Engineer: An exposed protein surface mixes greasy side chains with polar groups that water already satisfies. A binder has to cover the former and replace the hydrogen bonds it strips from the latter. Our site spans helix, strands and loops of a DUF2007 domain-containing protein from Flavobacteriaceae, and the binder is a nanobody.

Target sequence: MTVPNRHIKLYTGSFIEIQRLQLDLNDAEIPFFIKNNNESAKLAGFGSLSDSVELHIFAADLERATNILNALKSELNS

Starting nanobody: QVQLVESGGGLVQAGGSLRLSCAASGRTFSIKAMGWFRQAPGKEREIVGAIHLKGGYTYYADSVRGRVTISRDYAQNTVYLQMNSLKPEDTAVYYCAASLTNSMGSGNFEEYYRYWGQGTQVTVSS

The two are predicted to dock like this:
Amino acid sequence: MTVPNRHIKLYTGSFIEIQRLQLDLNDAEIPFFIKNNNESAKLAGFGSLSDSVELHIFAADLERATNILNALKSELNS
Amino acid sequence: QVQLVESGGGLVQAGGSLRLSCAASGRTFSIKAMGWFRQAPGKEREIVGAIHLKGGYTYYADSVRGRVTISRDYAQNTVYLQMNSLKPEDTAVYYCAASLTNSMGSGNFEEYYRYWGQGTQVTVSS
């Protein structure tokens, strides 16, 4: 039986946070999906809000992706 | 430069099966993910599924989950879309697409796929 291949949410954040996160995940060769809860992010993106963009990964990558996320959060807070 | 060529489309009875192929050529080492998309007349193009080439992870849209499988022939730079239990609503032009990043997609999946094939017609008759 094929293992379920659905993705899980790693982080919800601003466009800027998600842009940085996807660059770090890309460098680590971790596949990801971007879900903009505001489908009209292009239409209403400027008022959509502080933390509306979701980044999802496959569960198998959760530990590695979480380490990357935590490192990024530390960098942005310093 | 990457070129993608789809093949395997055609006419098939409802309940039948069809396997589409997508052959990649050119700078194929730069491809990180490949996706299958389809567009029915009068509708927006939608993702069918995608595969992360290094990791082998696959994703399938809910509308086709359980009926399609994406696989890769590593030696041939070819990905396949196996479609089973086909329905008339699966009638569409099917496109292969390639991403040079490890993004598998988003709400606007097309944004992440840089190269596209010309498409192959699949028609499912009742």
């Amino acid at each position: 039986m094929t293992v379920p291949n659905r993705h899980i949410k790693l982080y919800t954040g601003s466009f800027i946070e998600i842009q940085r996160l996807q660059l770090d995940l890309n460098d680590a060769e971790i596949p990801f999906f971007i879900k903009n809860n505001n489908e009209s992010a292009k239409l209403a993106g400027f008022g959509s809000l502080s933390d509306s963009v979701e980044l999802h990964i496959f569960a198998a990558d959760l530990e590695r992706a979480t380490n990357i996320l935590n490192a990024l959060k530390s960098e942005l807070n310093s | 430069q990457v070129q993608l060529v789809e093949s395997g489309g055609g006419l098939v009875q409802a309940g039948g099966s069809l396997r589409l192929s997508c052959a990649a050529s050119g700078r194929t080492f730069s491809i990180k993910a490949m996706g299958w998309f389809r567009q029915a007349p009068g509708k927006e193009r939608e993702i069918v599924g995608a595969i992360h080439l290094k990791g082998g992870y696959t994703y399938y849209a809910d509308s086709v989950r359980g009926r399609v499988t994406i696989s890769r022939d590593y030696a041939q730079n070819t990905v396949y879309l196996q479609m089973n239990s086909l329905k008339p609503e699966d009638t569409a032009v099917y496109y292969c697409a390639a991403s040079l990043t490890n993004s598998m997609g988003s709400g606007n999946f097309e944004e992440y796929y840089r190269y596209w094939g010309q498409g192959t017609q699949v028609t499912v008759s009742s």

Analyst: Every structure and binding effect discussed here is computed rather than measured. Numbering runs sequentially along each chain and follows no antibody scheme.

Engineer: The first trial makes S106G and G107Y in the binder's CDR3 loop. What do the old residues touch, and what changes?

Analyst: The starting design has no reliable placement on the target, so its contacts are unknown. Predicted binding stays about the same, and the start remains the current lead. Neither new residue makes lasting contact with the target.

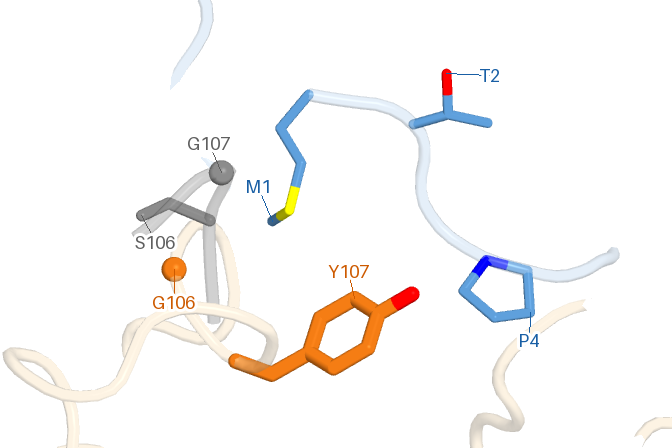
S106G and G107Y near target M1, T2 and P4, with the old binder laid onto the new pose, old side chains gray, new ones orange and target residues blue. Throughout, dashed lines are the polar contacts of just the one model drawn; the text follows the consensus of the predictions, so the two can differ.

Engineer: What about Y57I in CDR2 with F109I in CDR3?

Analyst: Predicted affinity is essentially unchanged, so neither is kept. Binder I57 rests against target N5 and F58, while I109 finds no consistent partner.

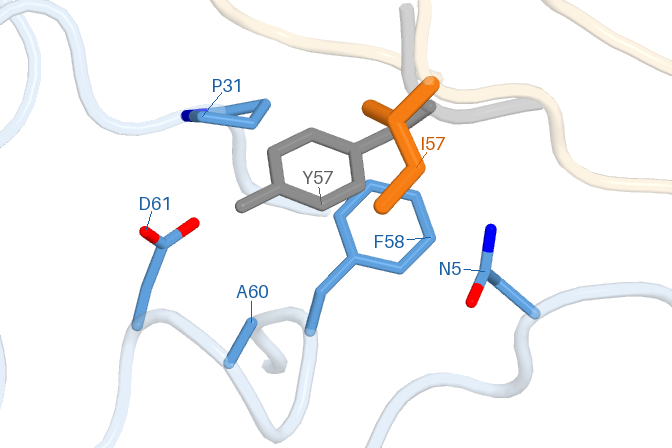
Y57I beside target N5, P31, F58 and D61.

Engineer: And two leucines, H52L in CDR2 and G105L in CDR3?

Analyst: Predicted binding is weaker. This variant cannot be placed reliably either, so contacts offer no explanation.

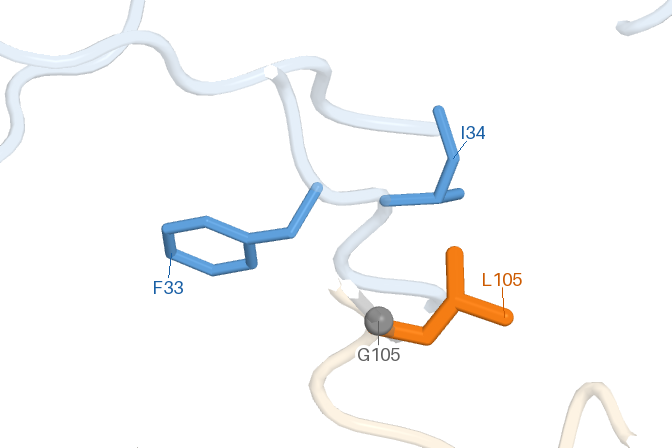
G105L near target F33 and I34.

Engineer: Next come S103I and G107D, both in CDR3 of the starting design.

Analyst: Predicted affinity increases greatly, and this becomes the current lead. There is now a defined pose, in which binder I103 lies against target F32 and binder D107 hydrogen-bonds to the backbone of target N36. A hydrophobic contact and a polar anchor plausibly fix the loop along the target's strand, though neither edit can be credited alone.

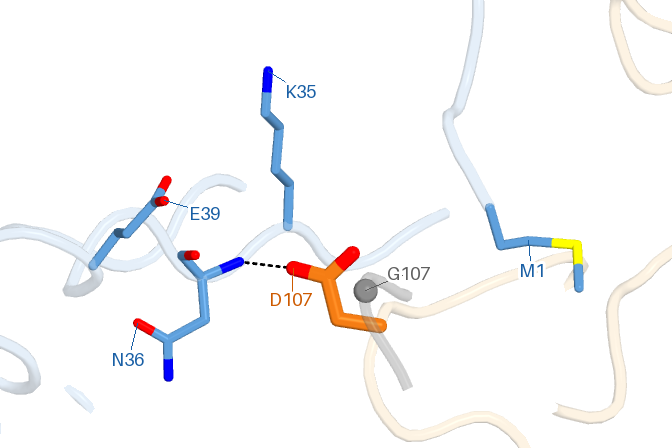
G107D with target K35, N36 and E39.

Engineer: Binder S106 only grazes target I34, and D107 has that bond to target N36. What do S106M and D107F do?

Analyst: Predicted binding is much weaker, and the pose becomes uncertain. Phenylalanine's side chain cannot accept the hydrogen bond that aspartate makes, a likely cause, but the methionine may contribute.

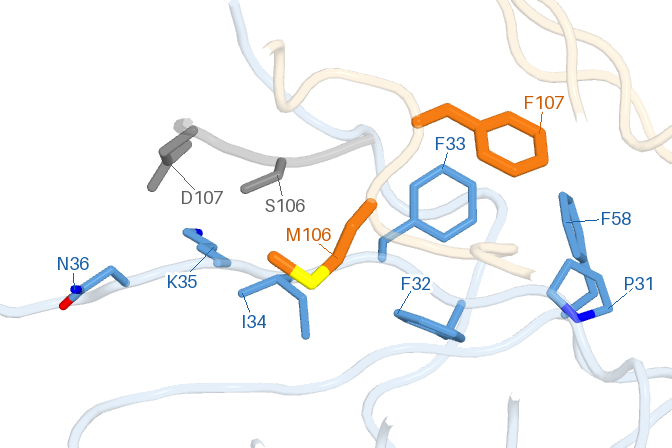
D107F and S106M laid onto the earlier pose, along target F33, I34, K35 and N36.

Engineer: Suppose S106M comes with Y57W. Binder Y57 touches target P31, F58, A60 and D61, and hydrogen-bonds to D61.

Analyst: Predicted affinity decreases sharply. Binder W57 keeps target F58 and A60 and reaches M1 and V3, but loses P31 and D61. Binder M106 spreads over target H7, F33, I34, K35 and H56, and other CDR3 residues gain packing too. Added contact evidently isn't enough: the bulkier pair may fit poorly, or miss the tyrosine's hydrogen bond.

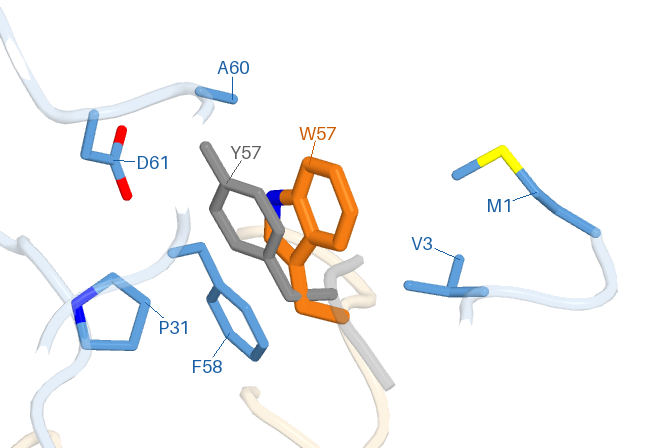
Y57W among target M1, V3, P31, F58, A60 and D61.

Engineer: How about Y57L at that same tyrosine, with Y112F in CDR3? Binder Y112 just brushes target Q22 and I34.

Analyst: Predicted binding is about level, and the current lead stays. Binder L57 retains only target F58, while binder F112 settles against target I34. Binder R65 also no longer sits near the like charge of target R6. Gains may offset losses, so the bond to target D61 doesn't appear indispensable.

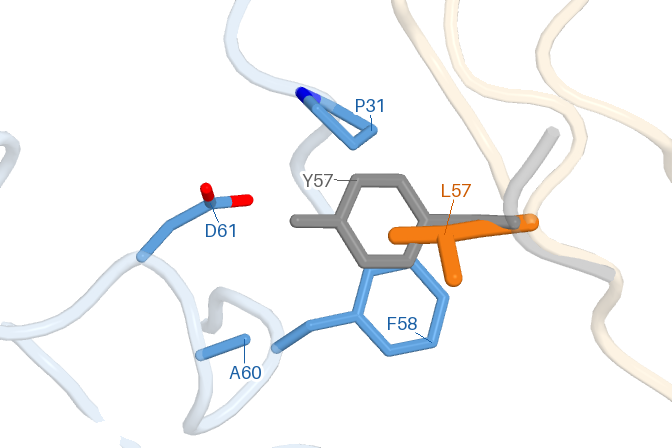
Y57L facing target P31, F58, A60 and D61.

Engineer: Now I103T and M104L. Binder I103 touches target F32. Binder M104 sits against target P31, F33 and F58, with its backbone bonded to that of F32.

Analyst: Predicted affinity decreases. Both new residues keep the same partners, though binder Y57 loses target A60. The contacts explain little, but threonine is less hydrophobic than isoleucine, and branched leucine may fit less snugly than flexible methionine.

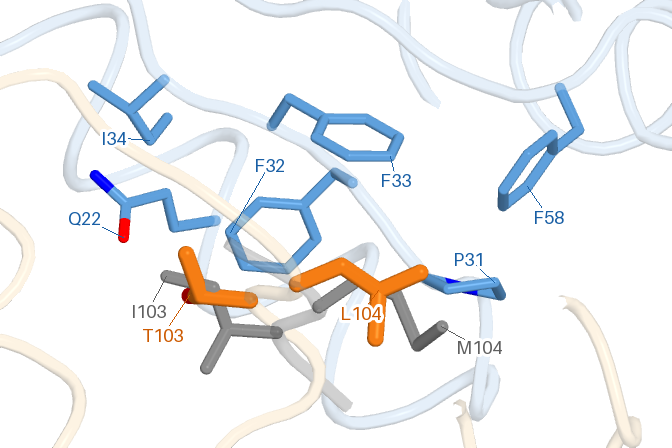
M104L and I103T with target P31, F32, F33 and F58.

Engineer: What of N102S with Y112W? Binder N102 hydrogen-bonds to target N26, E29 and the F32 backbone, while Y112 still skims target Q22 and I34.

Analyst: Predicted binding is stronger, and both edits join the current lead. Binder S102 gives up target E29, but still bonds to N26 and the F32 backbone and now packs against F32. Binder W112 covers target Q22, F32 and I34. Binder H52 also gains target E29, and binder I103 gains target I34. The larger ring probably buries this hydrophobic patch better, although its share cannot be separated from the serine's.

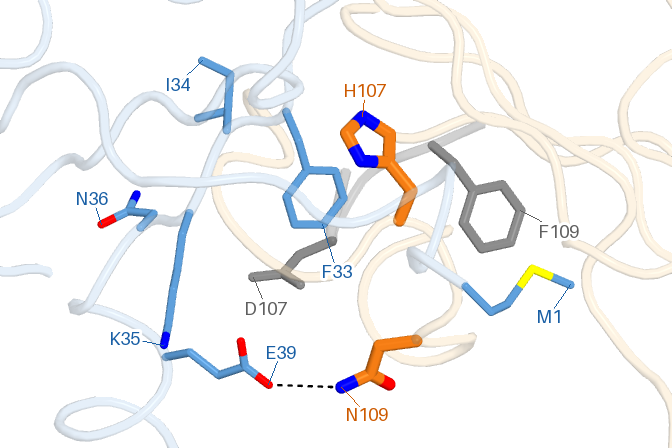
D107H and F109N near target I34, K35 and N36.

Engineer: Before going on, there is also D107H with F109N, which precedes that pair and is made on the design carrying only S103I and G107D. Binder D107 bonds to the target's N36 backbone, and F109 has no regular partner.

Analyst: Against that design, predicted affinity decreases steeply, and no dependable pose remains. Losing the aspartate anchor is again a plausible reason, though F109 could matter for the loop's own shape. The design with N102S and Y112W is the one carried forward.

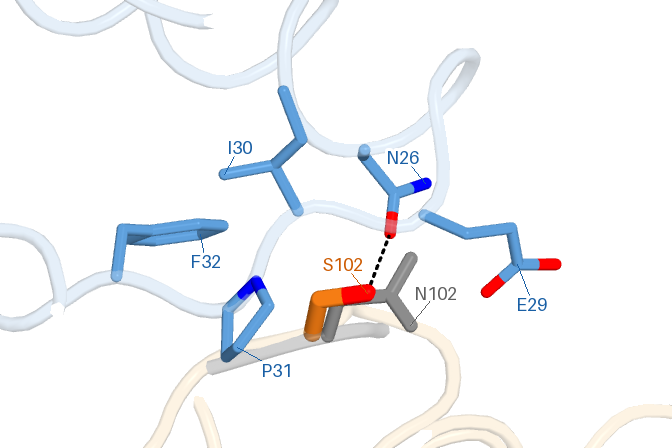
N102S beside target N26, E29, P31 and F32.

Engineer: From there, take L100V and I103L in CDR3. Binder L100 lightly meets target N26, and I103 contacts target F32 and I34.

Analyst: Predicted binding is far weaker. Binder V100 has no stable contact, while L103 keeps both partners. So small a contact change doesn't explain the loss; altered branching might disturb the packing or the loop.

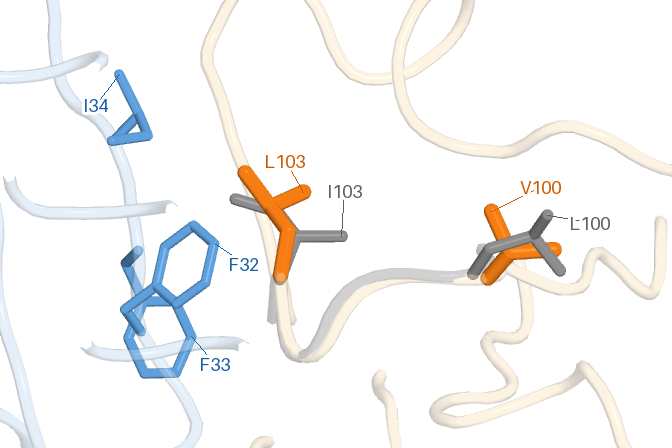
I103L and L100V with target F32, F33 and I34.

Engineer: Next are K32R in CDR1 and S106E. Binder K32 touches target N26 and forms a salt bridge with E29, and binder S106 now rests on target I34.

Analyst: There is a large decrease in predicted affinity. Binder R32 keeps the salt bridge and adds a bond to the target's N26 backbone. Binder E106 bonds to target H7 and touches F33. However, the backbone bond between binder G105 and target I34 disappears, as does binder Y57's packing on target D61. The new bonds may come at the cost of strand pairing.

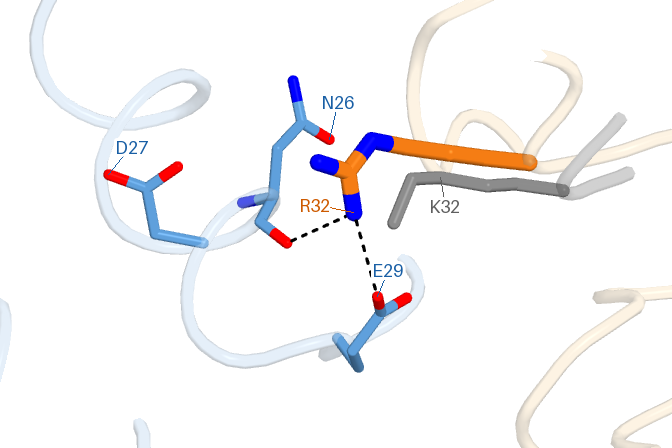
K32R near target N26, D27 and E29.

Engineer: And Y57R with I103T? Binder Y57 covers target P31, F58 and D61, bonding to the last, and I103 covers target F32 and I34.

Analyst: Predicted binding is much weaker. Binder R57 forms a salt bridge with target D61 and keeps F58 but loses P31, and binder T103 loses target I34. A surface charge pair probably cannot repay the lost hydrophobic packing.

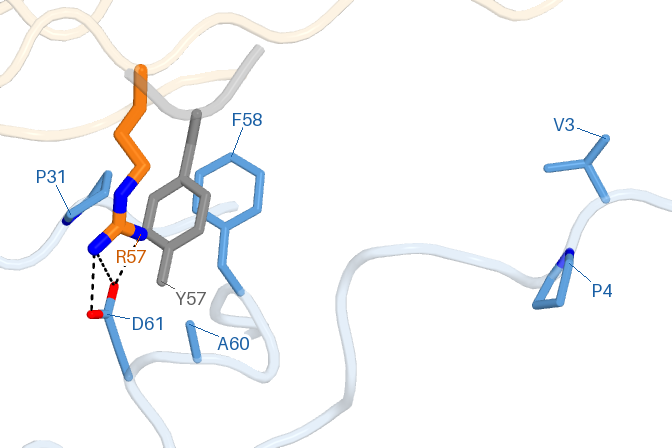
Y57R with target P31, F58 and D61.

Engineer: What happens with G55N in CDR2 and L100P? Binder G55 has no persistent contact, and L100 only grazes target N26.

Analyst: Predicted affinity hardly moves, so neither is carried forward. Binder N55 bonds to the backbone of target E29, and P100 has no steady partner. An exposed hydrogen bond may merely replace one to water.

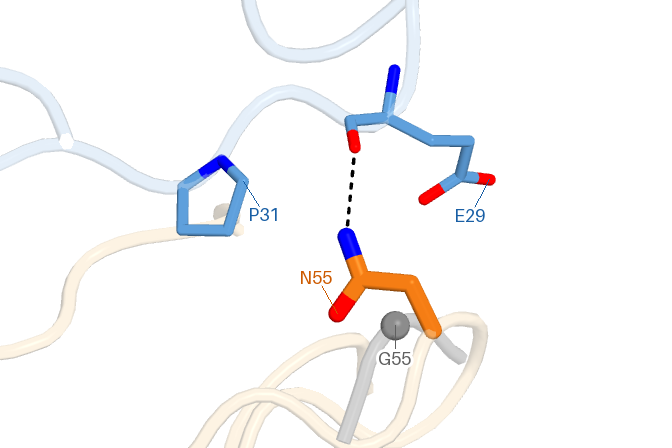
G55N beside target E29 and P31.

Engineer: Then G56P in CDR2 with G105W. Binder G56 makes no lasting contact, and G105 pairs backbone to backbone with target I34.

Analyst: Predicted affinity increases, making this the current lead. Binder W105 preserves the backbone bond and lays its ring on target F33. Binder K32 gains packing on target E29, and binder S102 on target P31. The added burial is a plausible cause, but P56, still without a partner, might help by stiffening CDR2.

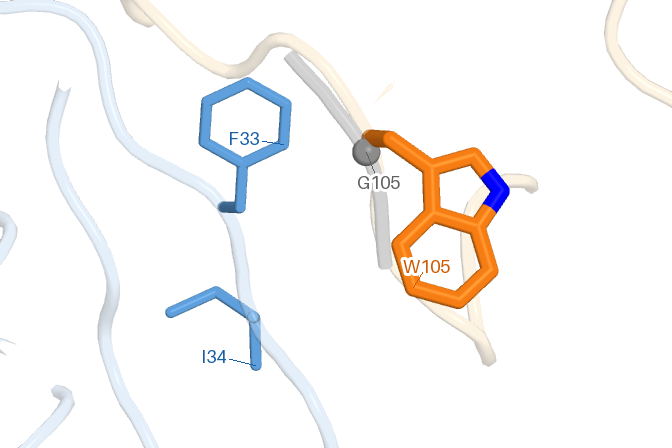
G105W with target F33 and I34.

Engineer: How do K32Y and L100E fare? Binder K32 touches target N26 and E29, with a hydrogen bond to the N26 backbone and the salt bridge to E29. Binder L100 brushes target N26.

Analyst: Predicted binding is much the same, and the current lead stands. Binder Y32 keeps only packing against target N26, which binder E100 scarcely reaches. Binder T101 gains target F32, and binder W105 gains target I34 and K35. Either these compensate or the salt bridge contributes little.

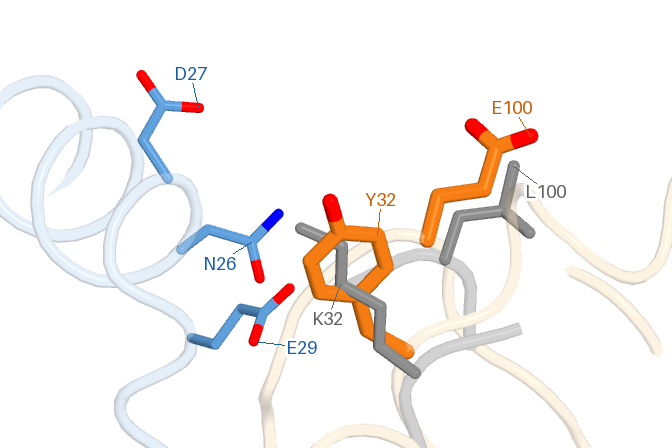
K32Y and L100E near target N26, D27 and E29.

Engineer: Consider H52G and M104S. Binder H52 lies against target E29 and P31, and M104 against target P31, F33 and F58.

Analyst: Predicted affinity decreases greatly, and the binder can no longer be placed with confidence. Both edits remove bulk around target P31, which probably leaves that patch uncovered.

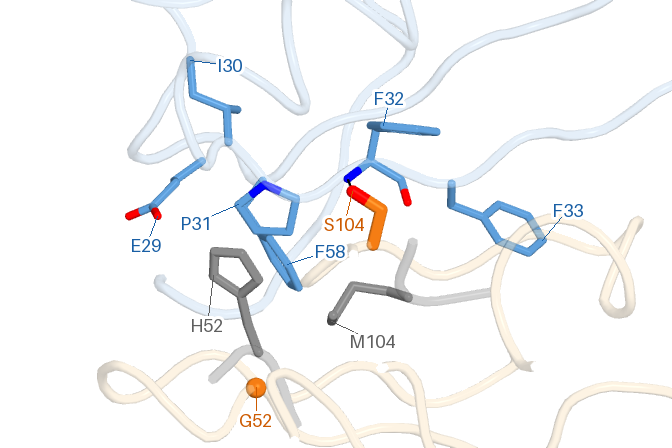
M104S and H52G with target E29, P31, F33 and F58.

Engineer: What about M104Q with D107T? Binder M104 has that packing and its backbone bond to target F32. Binder D107 touches target K35 and N36 and bonds to the backbones of I34 and N36.

Analyst: Predicted binding is far weaker. Binder Q104 merely skims target F32, and T107 has no consistent contact. The loop seems to lose both a hydrophobic and a polar anchor, and their effects cannot be separated.

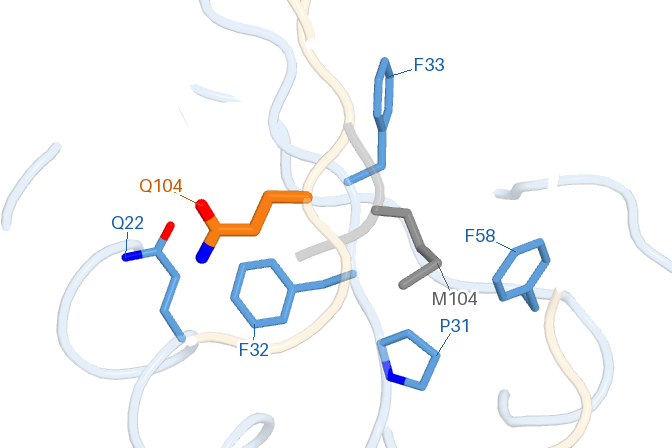
M104Q among target P31, F32, F33 and F58.

Engineer: Which design is best overall?

Analyst: The one carrying G56P, N102S, S103I, G105W, G107D and Y112W. Its predicted binding is far stronger than the start's, and its interface is modelled with confidence.

Final nanobody: QVQLVESGGGLVQAGGSLRLSCAASGRTFSIKAMGWFRQAPGKEREIVGAIHLKGPYTYYADSVRGRVTISRDYAQNTVYLQMNSLKPEDTAVYYCAASLTSIMWSDNFEEWYRYWGQGTQVTVSS

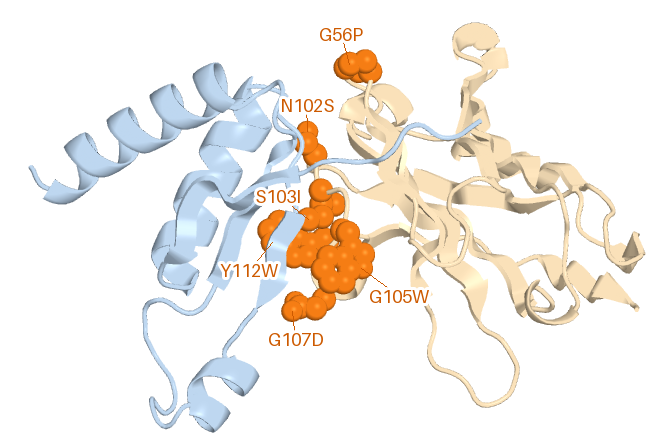
The whole final complex, with the target pale blue, the binder pale orange and side chains that differ from the start as orange spheres.

Engineer: So what does this target want from a binder?

Analyst: The predictions favor a CDR3 whose backbone pairs with target F32 and I34, surrounded by hydrophobic packing. Binder I103 and W112 cover target F32, with W112 extending to Q22 and I34. Flexible M104 fits against target P31, F33 and F58, and aromatic W105 adds to the cover on F33. Small serines suit binder positions 102 and 106, and aspartate at 107 holds the target's N36 backbone. Binder H52 and Y57 give support around target P31, while binder positions 32 and 55 seem more tolerant.

The predictions disfavor designs that replace binder D107, put polar residues at 103 or 104, or put longer side chains at 106. Even leucine at 103 or 104 appears only in designs with weaker predicted binding. Because the edits come in pairs, these preferences are inferences, but they favor preserving backbone pairing and close hydrophobic fit over adding salt bridges or hydrogen bonds at the rim.